# Mutating a minibinder against a Flavobacterium phasin domain-containing protein

The target was a phasin domain-containing protein from Flavobacterium. Its binding site lay along two helical stretches, where a strip of mostly nonpolar side chains was bordered by charged ones, many of them acidic.

Target sequence: MEMFSKKERKQLQEISKKNTQLFKEAVKEIEEVYADLNNAYSAIDTVTEEFIKFTEEIKPKVEEADIVKMQAFAKKLAKVDKVARDAVRDVRDVLRSTKKRLKEIQREVN

The binder was a 64-residue minibinder with two helices joined by an aspartate-rich loop.

Starting binder sequence: SFVEIFKKVKSILLGVVAPLVAIIDDDDDDDDDDDIKELIKRFVSLVSRLDRFIEKLEEEEEEQ

This is the structural model for those sequences.
């Protein structure tokens, strides 16, 4: 259906192409950030697990006051681990939503 | 807008950085902090990537 002149259709096609490319670049950037976030989370999870194991290994070898301090630190690491895990989920949801929006925009332009 | 989407991702990442920095500030043992400092550097690097891309998007929006 030609609702526009030939010149207007060409201009609309060029604008759509630029917008689609920008959306693709944005999705790619978020995907790369998500991949790096996942890797960083894995490192956080490893550090947290290793510290908890270390705390249990030395528990019988240290004074009660020292083990209380170590357990308090382990709780802080566990909180960081949870915050990082929630961040992974939240960025994944943003990425999924952004990809869905890109598909909708590509369909509307065509 | 994509600027707002990237700012949201940046806010999420900074939410992880804040408690990591708090751990270092409470811990006097600098040798044990190397893994946490490296994690902070990784998240700060991600935030920097987002900031550069936000600037790019804001410039292109102003041109239109």
């Amino acid at each position: 259906m030609e609702m526009f002149s030939k010149k207007e259709r060409k201009q609309l096609q060029e604008i759509s192409k630029k917008n689609t490319q920008l959306f693709k670049e944005a999705v790619k950037e978020i995907e790369e950030v998500y991949a790096d976030l996942n890797n960083a989370y894995s490192a956080i999870d490893t550090v947290t697990e290793e510290f908890i194991k270390f705390t249990e290994e030395i528990k019988p070898k240290v004074e009660e006051a020292d083990i209380v301090k170590m357990q308090a630190f382990a709780k802080k690491l566990a909180k960081v681990d949870k915050v990082a895990r929630d961040a992974v989920r939240d960025v994944r949801d943003v990425l999924r939503s952004t990809k869905k929006r890109l598909k909708e925009i590509q369909r509307e332009v065509n | 807008s994509f600027v707002e989407i990237f700012k949201k991702v940046k806010s999420i990442l900074l939410g992880v950085v804040a408690p990591l920095v708090a751990i270092i500030d409470d811990d006097d043992d600098d040798d044990d902090d190397d893994d946490i400092k490296e994690l902070i550097k990784r998240f700060v690097s991600l935030v920097s990537r987002l900031d550069r891309f936000i600037e790019k998007l804001e410039e292109e929006e102003e041109e239109q």

In the starting model, binder helix 1 reached from target Phe23 at one end of the site to target Phe73 at the other, touching both stretches. Helix 2 followed the target from Leu22 to Ile44.

Nothing was measured in a laboratory: the structures and the effect of each mutation were all computed. At every step, a script mutated the best design so far, called the incumbent, and the result was compared with it.

## Step 1: I12K

The helix 1 mutation I12K was computed to be unfavorable. Binder Ile12 had rested against target Ala87, Asp90 and Val91, but with lysine there the complex could not be modelled reliably. Although lysine could in principle pair with Asp90, putting a charge among the nonpolar neighbors probably cost more than it returned. The starting design remained the incumbent.

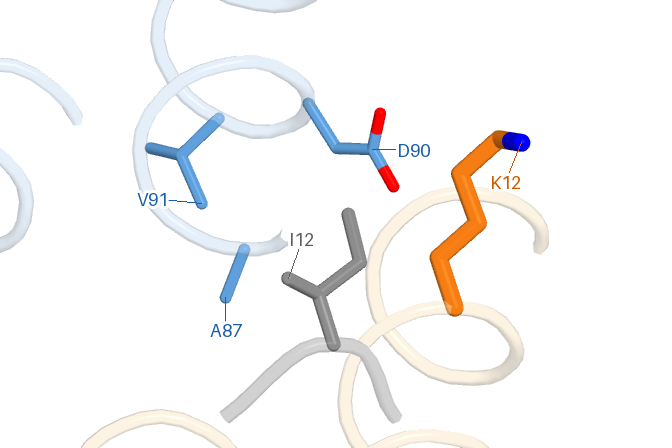
I12K is shown with the old side chain in gray, the new one in orange, and target Ala87, Asp90 and Val91 in blue. In every panel, a dashed line is a polar contact in that particular model; the text counts only contacts that most of the models share.

## Step 2: V9F

With V9F, also in helix 1, the modelled interface deteriorated, and the mutation was dropped. Binder Val9 had only grazed target Val33, Val91 and Val94, and the phenylalanine variant gave no dependable binding arrangement. Light contact need not mean spare room: the space between the target helices may have been too narrow for a ring.

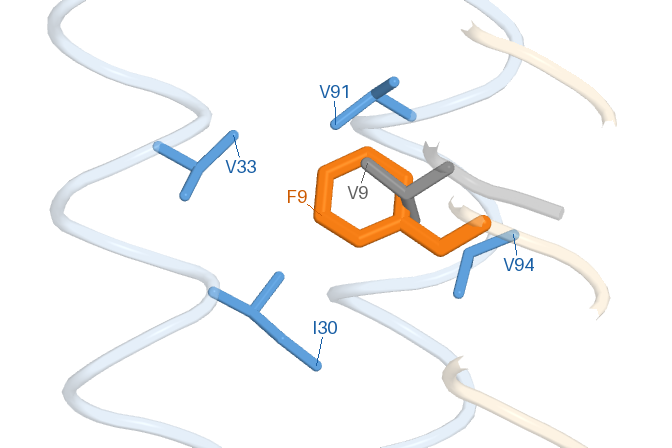
V9F is shown beside target Ile30, Val33, Val91 and Val94.

## Step 3: F43K

F43K, in helix 2, was expected to reduce affinity and was not kept. Binder Phe43 had covered a hydrophobic patch made by target Leu37, Ala40 and Ile44. With lysine, the binder's placement became uncertain. A flexible, charged chain was presumably a poor substitute for a broad nonpolar face.

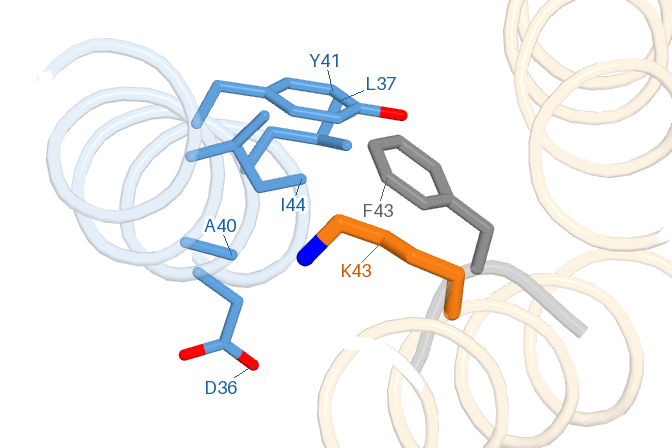
F43K is shown with target Asp36, Leu37, Ala40, Tyr41 and Ile44.

## Step 4: K8H

The computed effect of K8H in helix 1 was neutral, so the incumbent stood. Binder Lys8 had lain against target Val94, whereas histidine only brushed it. That contact apparently contributed little.

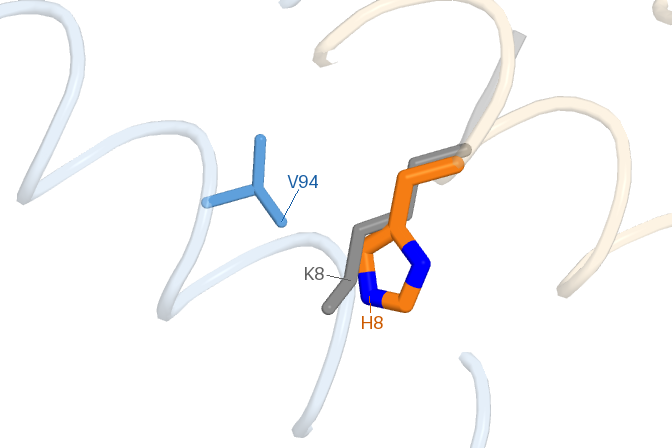
K8H is shown next to target Val94.

## Step 5: G15R and E60A

Together, G15R in helix 1 and E60A in helix 2 were computed to be favorable, and the double mutant became the incumbent. Binder Gly15 had scarcely reached target Val83, while the long, positive Arg15 formed a salt bridge with target Asp90. Shortening binder Glu60 to alanine gave up most of its contact with target Leu22, but binder Leu57 now settled against that residue. Either the new charge pair or the nonpolar contact could have helped, and neither mutation was tested alone.

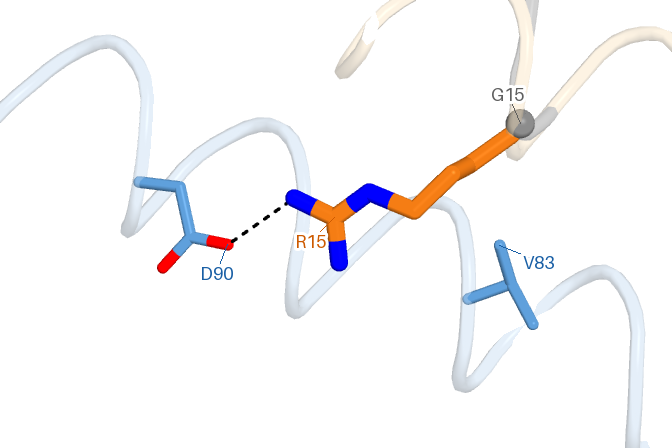
G15R is shown with target Val83 and Asp90.

## Step 6: R42S and F43L

The modelled interface deteriorated when helix 2 received R42S and F43L, and both were discarded. Binder Arg42 had leaned on target Ala40, but serine made no consistent contact. Binder Leu43 only skimmed target Leu37 and Ala40 and did not reach Ile44, as phenylalanine had.

Helix 1 changed too. Binder Leu13 gained contact with target Val33, while binder Val16 and Ile23 lost target Val83 and Lys76, respectively. The smaller side chains may have altered how the whole binder sat, though this step alone could not separate their effects.

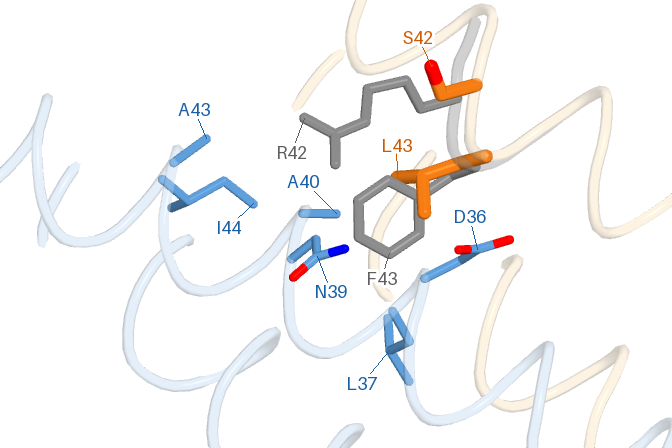
F43L and R42S are shown with target Asp36, Leu37, Asn39, Ala40, Ala43 and Ile44.

## Step 7: F43L

On its own, F43L was expected to reduce affinity greatly, and it was rejected. Without the binder's ring over target Leu37, Ala40 and Ile44, no trustworthy complex emerged. Leucine is also hydrophobic, so size and shape seemed to matter here as well. The contacts did not explain why the setback had been milder alongside R42S.

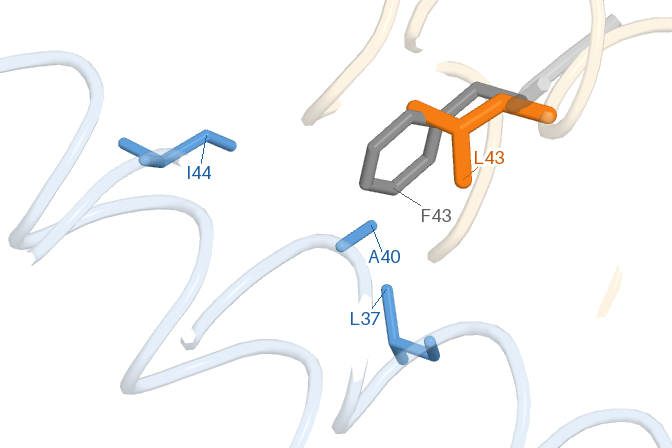
F43L is shown facing target Leu37, Ala40 and Ile44.

## Step 8: F2L

The modelled interface improved with F2L, near the start of helix 1, and the mutation joined the incumbent. Binder Phe2 had touched target Phe23, Ala26 and Thr98. Leucine kept Phe23 and Ala26 but exchanged the polar Thr98 for the nonpolar Leu22. Elsewhere, binder Val9 closed in on target Val94, and binder Leu50 lost its contact with target Val33. The smaller residue plausibly let this end of the helix seat better. The same substitution thus had opposite outcomes at binder positions 2 and 43.

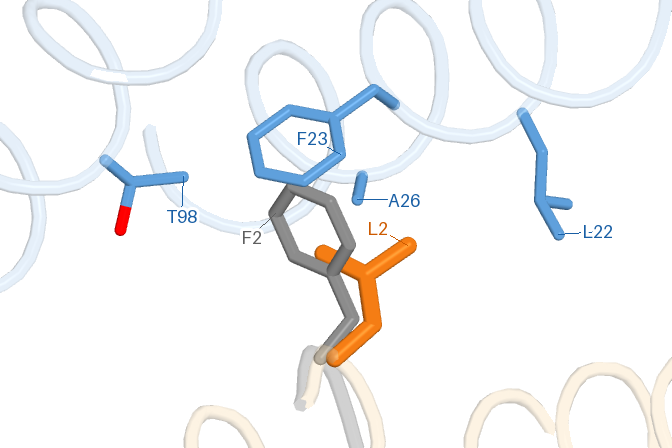
F2L is shown among target Leu22, Phe23, Ala26 and Thr98.

## Step 9: I23V

Predicted affinity was essentially unchanged by I23V, late in helix 1, so isoleucine stayed. In the incumbent, binder Ile23 met target Phe73 and Lys76. Valine retained both and added target Leu77. The position seemed to accept either branched nonpolar residue, and the added contact brought no evident benefit.

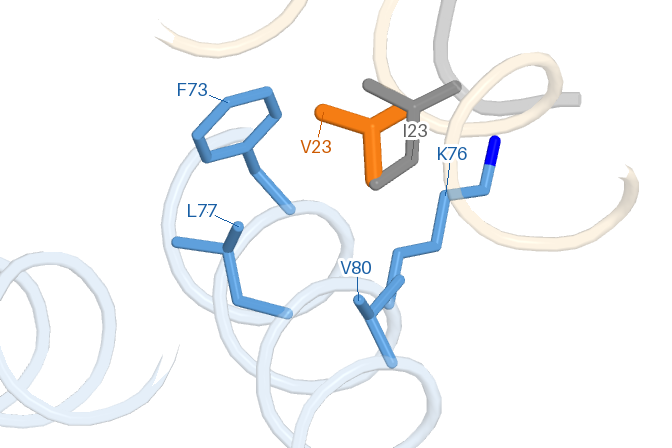
I23V is shown with target Phe73, Lys76, Leu77 and Val80.

## Step 10: L46F

L46F in helix 2 was computed to be unfavorable and was set aside. Both leucine and phenylalanine lay against target Asp36, so the larger side chain found no new partner. Binder Arg42 gained a hydrogen bond to target Asn39, but binder Phe43 lost touch with target Ile44. The extra bulk may have disturbed Phe43, about one helical turn away.

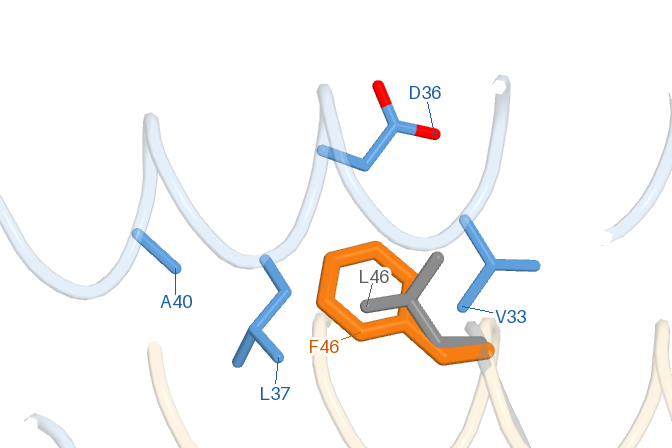
L46F is shown near target Val33, Asp36, Leu37 and Ala40.

## Step 11: L20V and L39R

Combining L20V in helix 1 with L39R in helix 2 made the modelled interface deteriorate sharply, and neither was retained. Binder Leu20 had contacted target Val80, and binder Leu39 had contacted target Ile44. The variant could not be placed on the target with any certainty. Valine might have fallen short of its partner, or arginine might have brought a charge onto a hydrophobic patch, but their shares of the loss remained unknown.

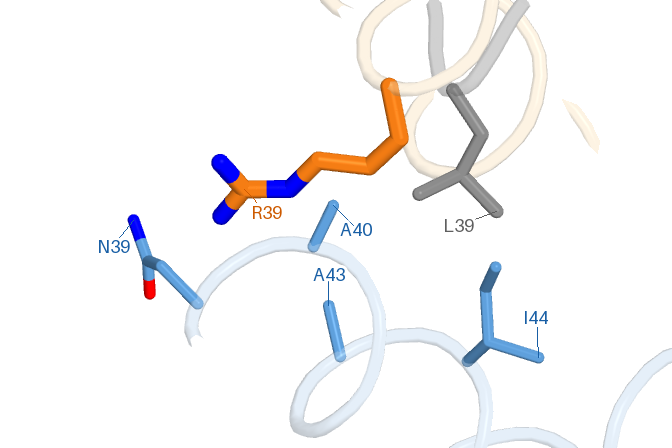
L39R is shown with target Asn39, Ala40, Ala43 and Ile44.

## Step 12: V16I

The helix 1 mutation V16I was expected to reduce affinity, leaving the incumbent in place. Binder Val16 had nestled against target Val83 and Ala84. Isoleucine kept Ala84 but traded Val83 for target Ala87. The shift suggested a close fit in which even one additional carbon was awkward.

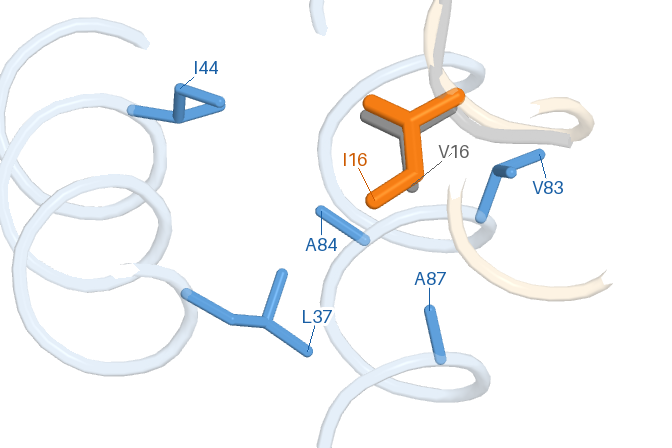
V16I is shown with target Leu37, Ile44, Val83, Ala84 and Ala87.

## Step 13: L39I

The helix 2 mutation L39I was expected to enhance affinity, and it was carried forward. Binder Ile39 preserved leucine's contact with target Ile44 and also reached target Ala43. On helix 1, binder Ile23 gained target Leu77. Leucine and isoleucine are the same size but branch at different carbons, so the gain probably came from a better match in shape.

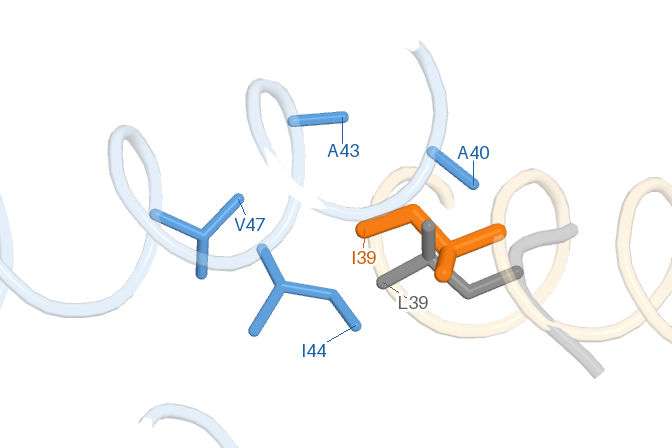
L39I is shown beside target Ala40, Ala43, Ile44 and Val47.

## Step 14: D27G

D27G, in the binder's loop, left the modelled interface about as good as before and was not adopted. Binder Asp27 had lain against target Phe73, while glycine had no lasting partner. An aspartate offers little nonpolar surface to an aromatic ring, which may be why the contact was dispensable.

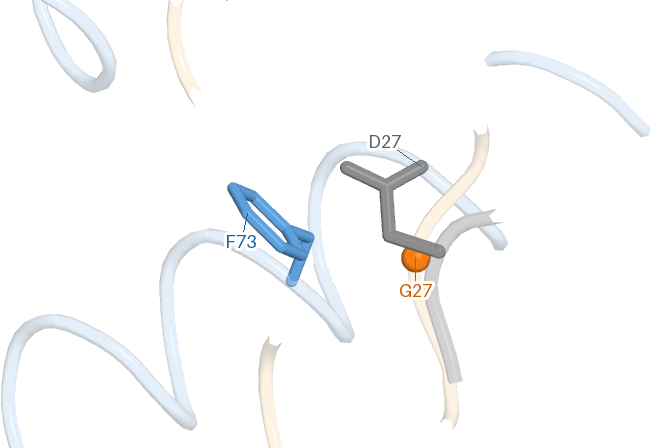
D27G is shown next to target Phe73.

## Step 15: I5T and D27G

Pairing I5T in helix 1 with D27G in the loop was computed to be neutral, and the incumbent was unchanged. Binder Ile5 had made only glancing contact with target Ile30, Val94 and Thr98, whereas threonine formed a hydrogen bond with target Arg101. Binder Gly27 again lacked the contact with target Phe73. Since D27G alone had been neutral, I5T appeared to add little, perhaps because its hydrogen bond merely replaced ones with water.

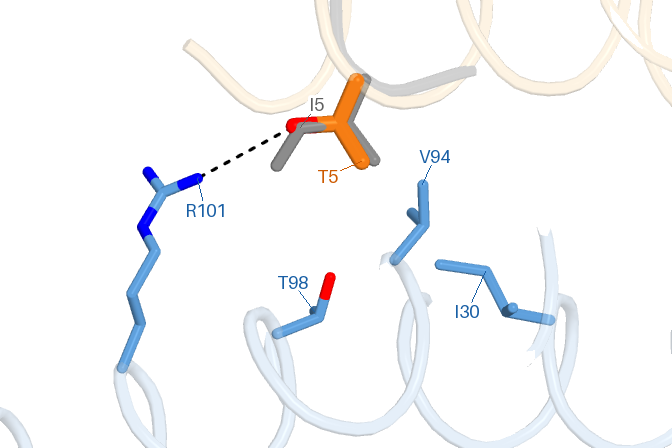
I5T is shown with target Ile30, Val94, Thr98 and Arg101.

## Step 16: F43W and R49V

F43W and R49V, both in helix 2, were computed to be strongly unfavorable and were discarded. Binder Phe43 had covered target Leu37, Ala40 and Ile44. Binder Arg49 had lain along target Glu29 and Glu32, forming salt bridges with them and with target Asp36. The variant yielded no reliable bound structure. Tryptophan may have been too large, and valine could not pair with the acidic cluster, but the loss could not be assigned to either alone.

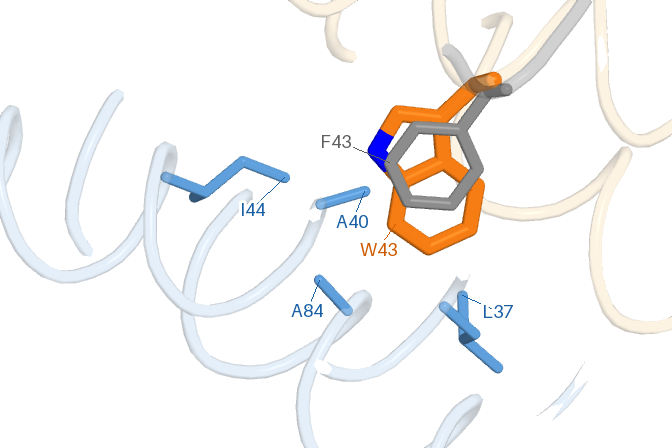
F43W is shown with target Leu37, Ala40, Ile44 and Ala84.

## Step 17: F43I

With F43I in helix 2, the modelled interface deteriorated, so phenylalanine stayed. Binder Ile43 held on to target Ala40 but lost target Leu37 and Ile44, and binder Asp27 also parted from target Phe73. Like leucine, isoleucine seemed unable to span the patch that the flat ring had covered.

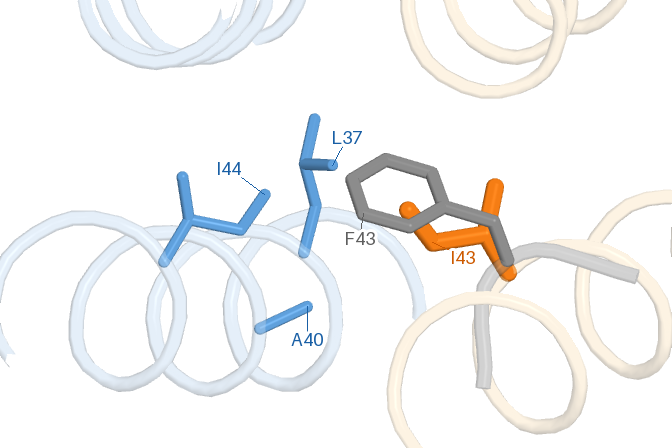
F43I is shown facing target Leu37, Ala40 and Ile44.

## The final design

The best design overall was the incumbent from step 13, carrying F2L, G15R, L39I and E60A. It was computed to be far more favorable than the starting design, and its interface was predicted with confidence.

Final binder sequence: SLVEIFKKVKSILLRVVAPLVAIIDDDDDDDDDDDIKEIIKRFVSLVSRLDRFIEKLEEAEEEQ

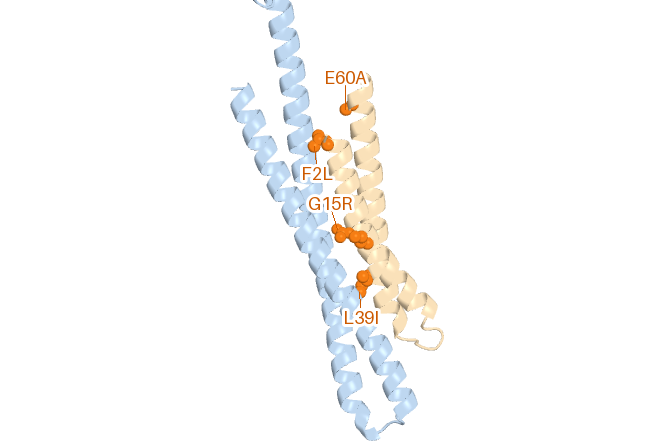
The whole final complex is shown with the target in pale blue, the binder in pale orange, and the side chains that differ from the start as orange spheres.

## What this target wants from a binder

The predictions favored a closely fitted hydrophobic core. The clearest preference was for phenylalanine at binder position 43, over target Leu37, Ala40 and Ile44. Isoleucine was preferred at binder position 39, beside target Ala43 and Ile44, and leucine at position 2, beside target Leu22, Phe23 and Ala26. Along helix 1, binder Val9, Ile12 and Val16 supplied compact nonpolar side chains for the target surface from Val83 to Val94.

Around that core, the favored design placed positive residues against the target's acids: binder Arg49 by target Glu29, Glu32 and Asp36, and binder Arg15 by target Asp90. Both positions were changed only in double mutants, so their individual value remained an inference. Binder positions 5, 8, 23 and 27 tolerated the substitutions tried.

The predictions argued against lysine at binder positions 12 and 43, added bulk at 9, 16 and 46, and smaller aliphatic residues in place of Phe43. They also strongly disfavored L20V with L39R, and F43W with R49V. Across the core, they favored nonpolar side chains whose size and shape matched the local surface.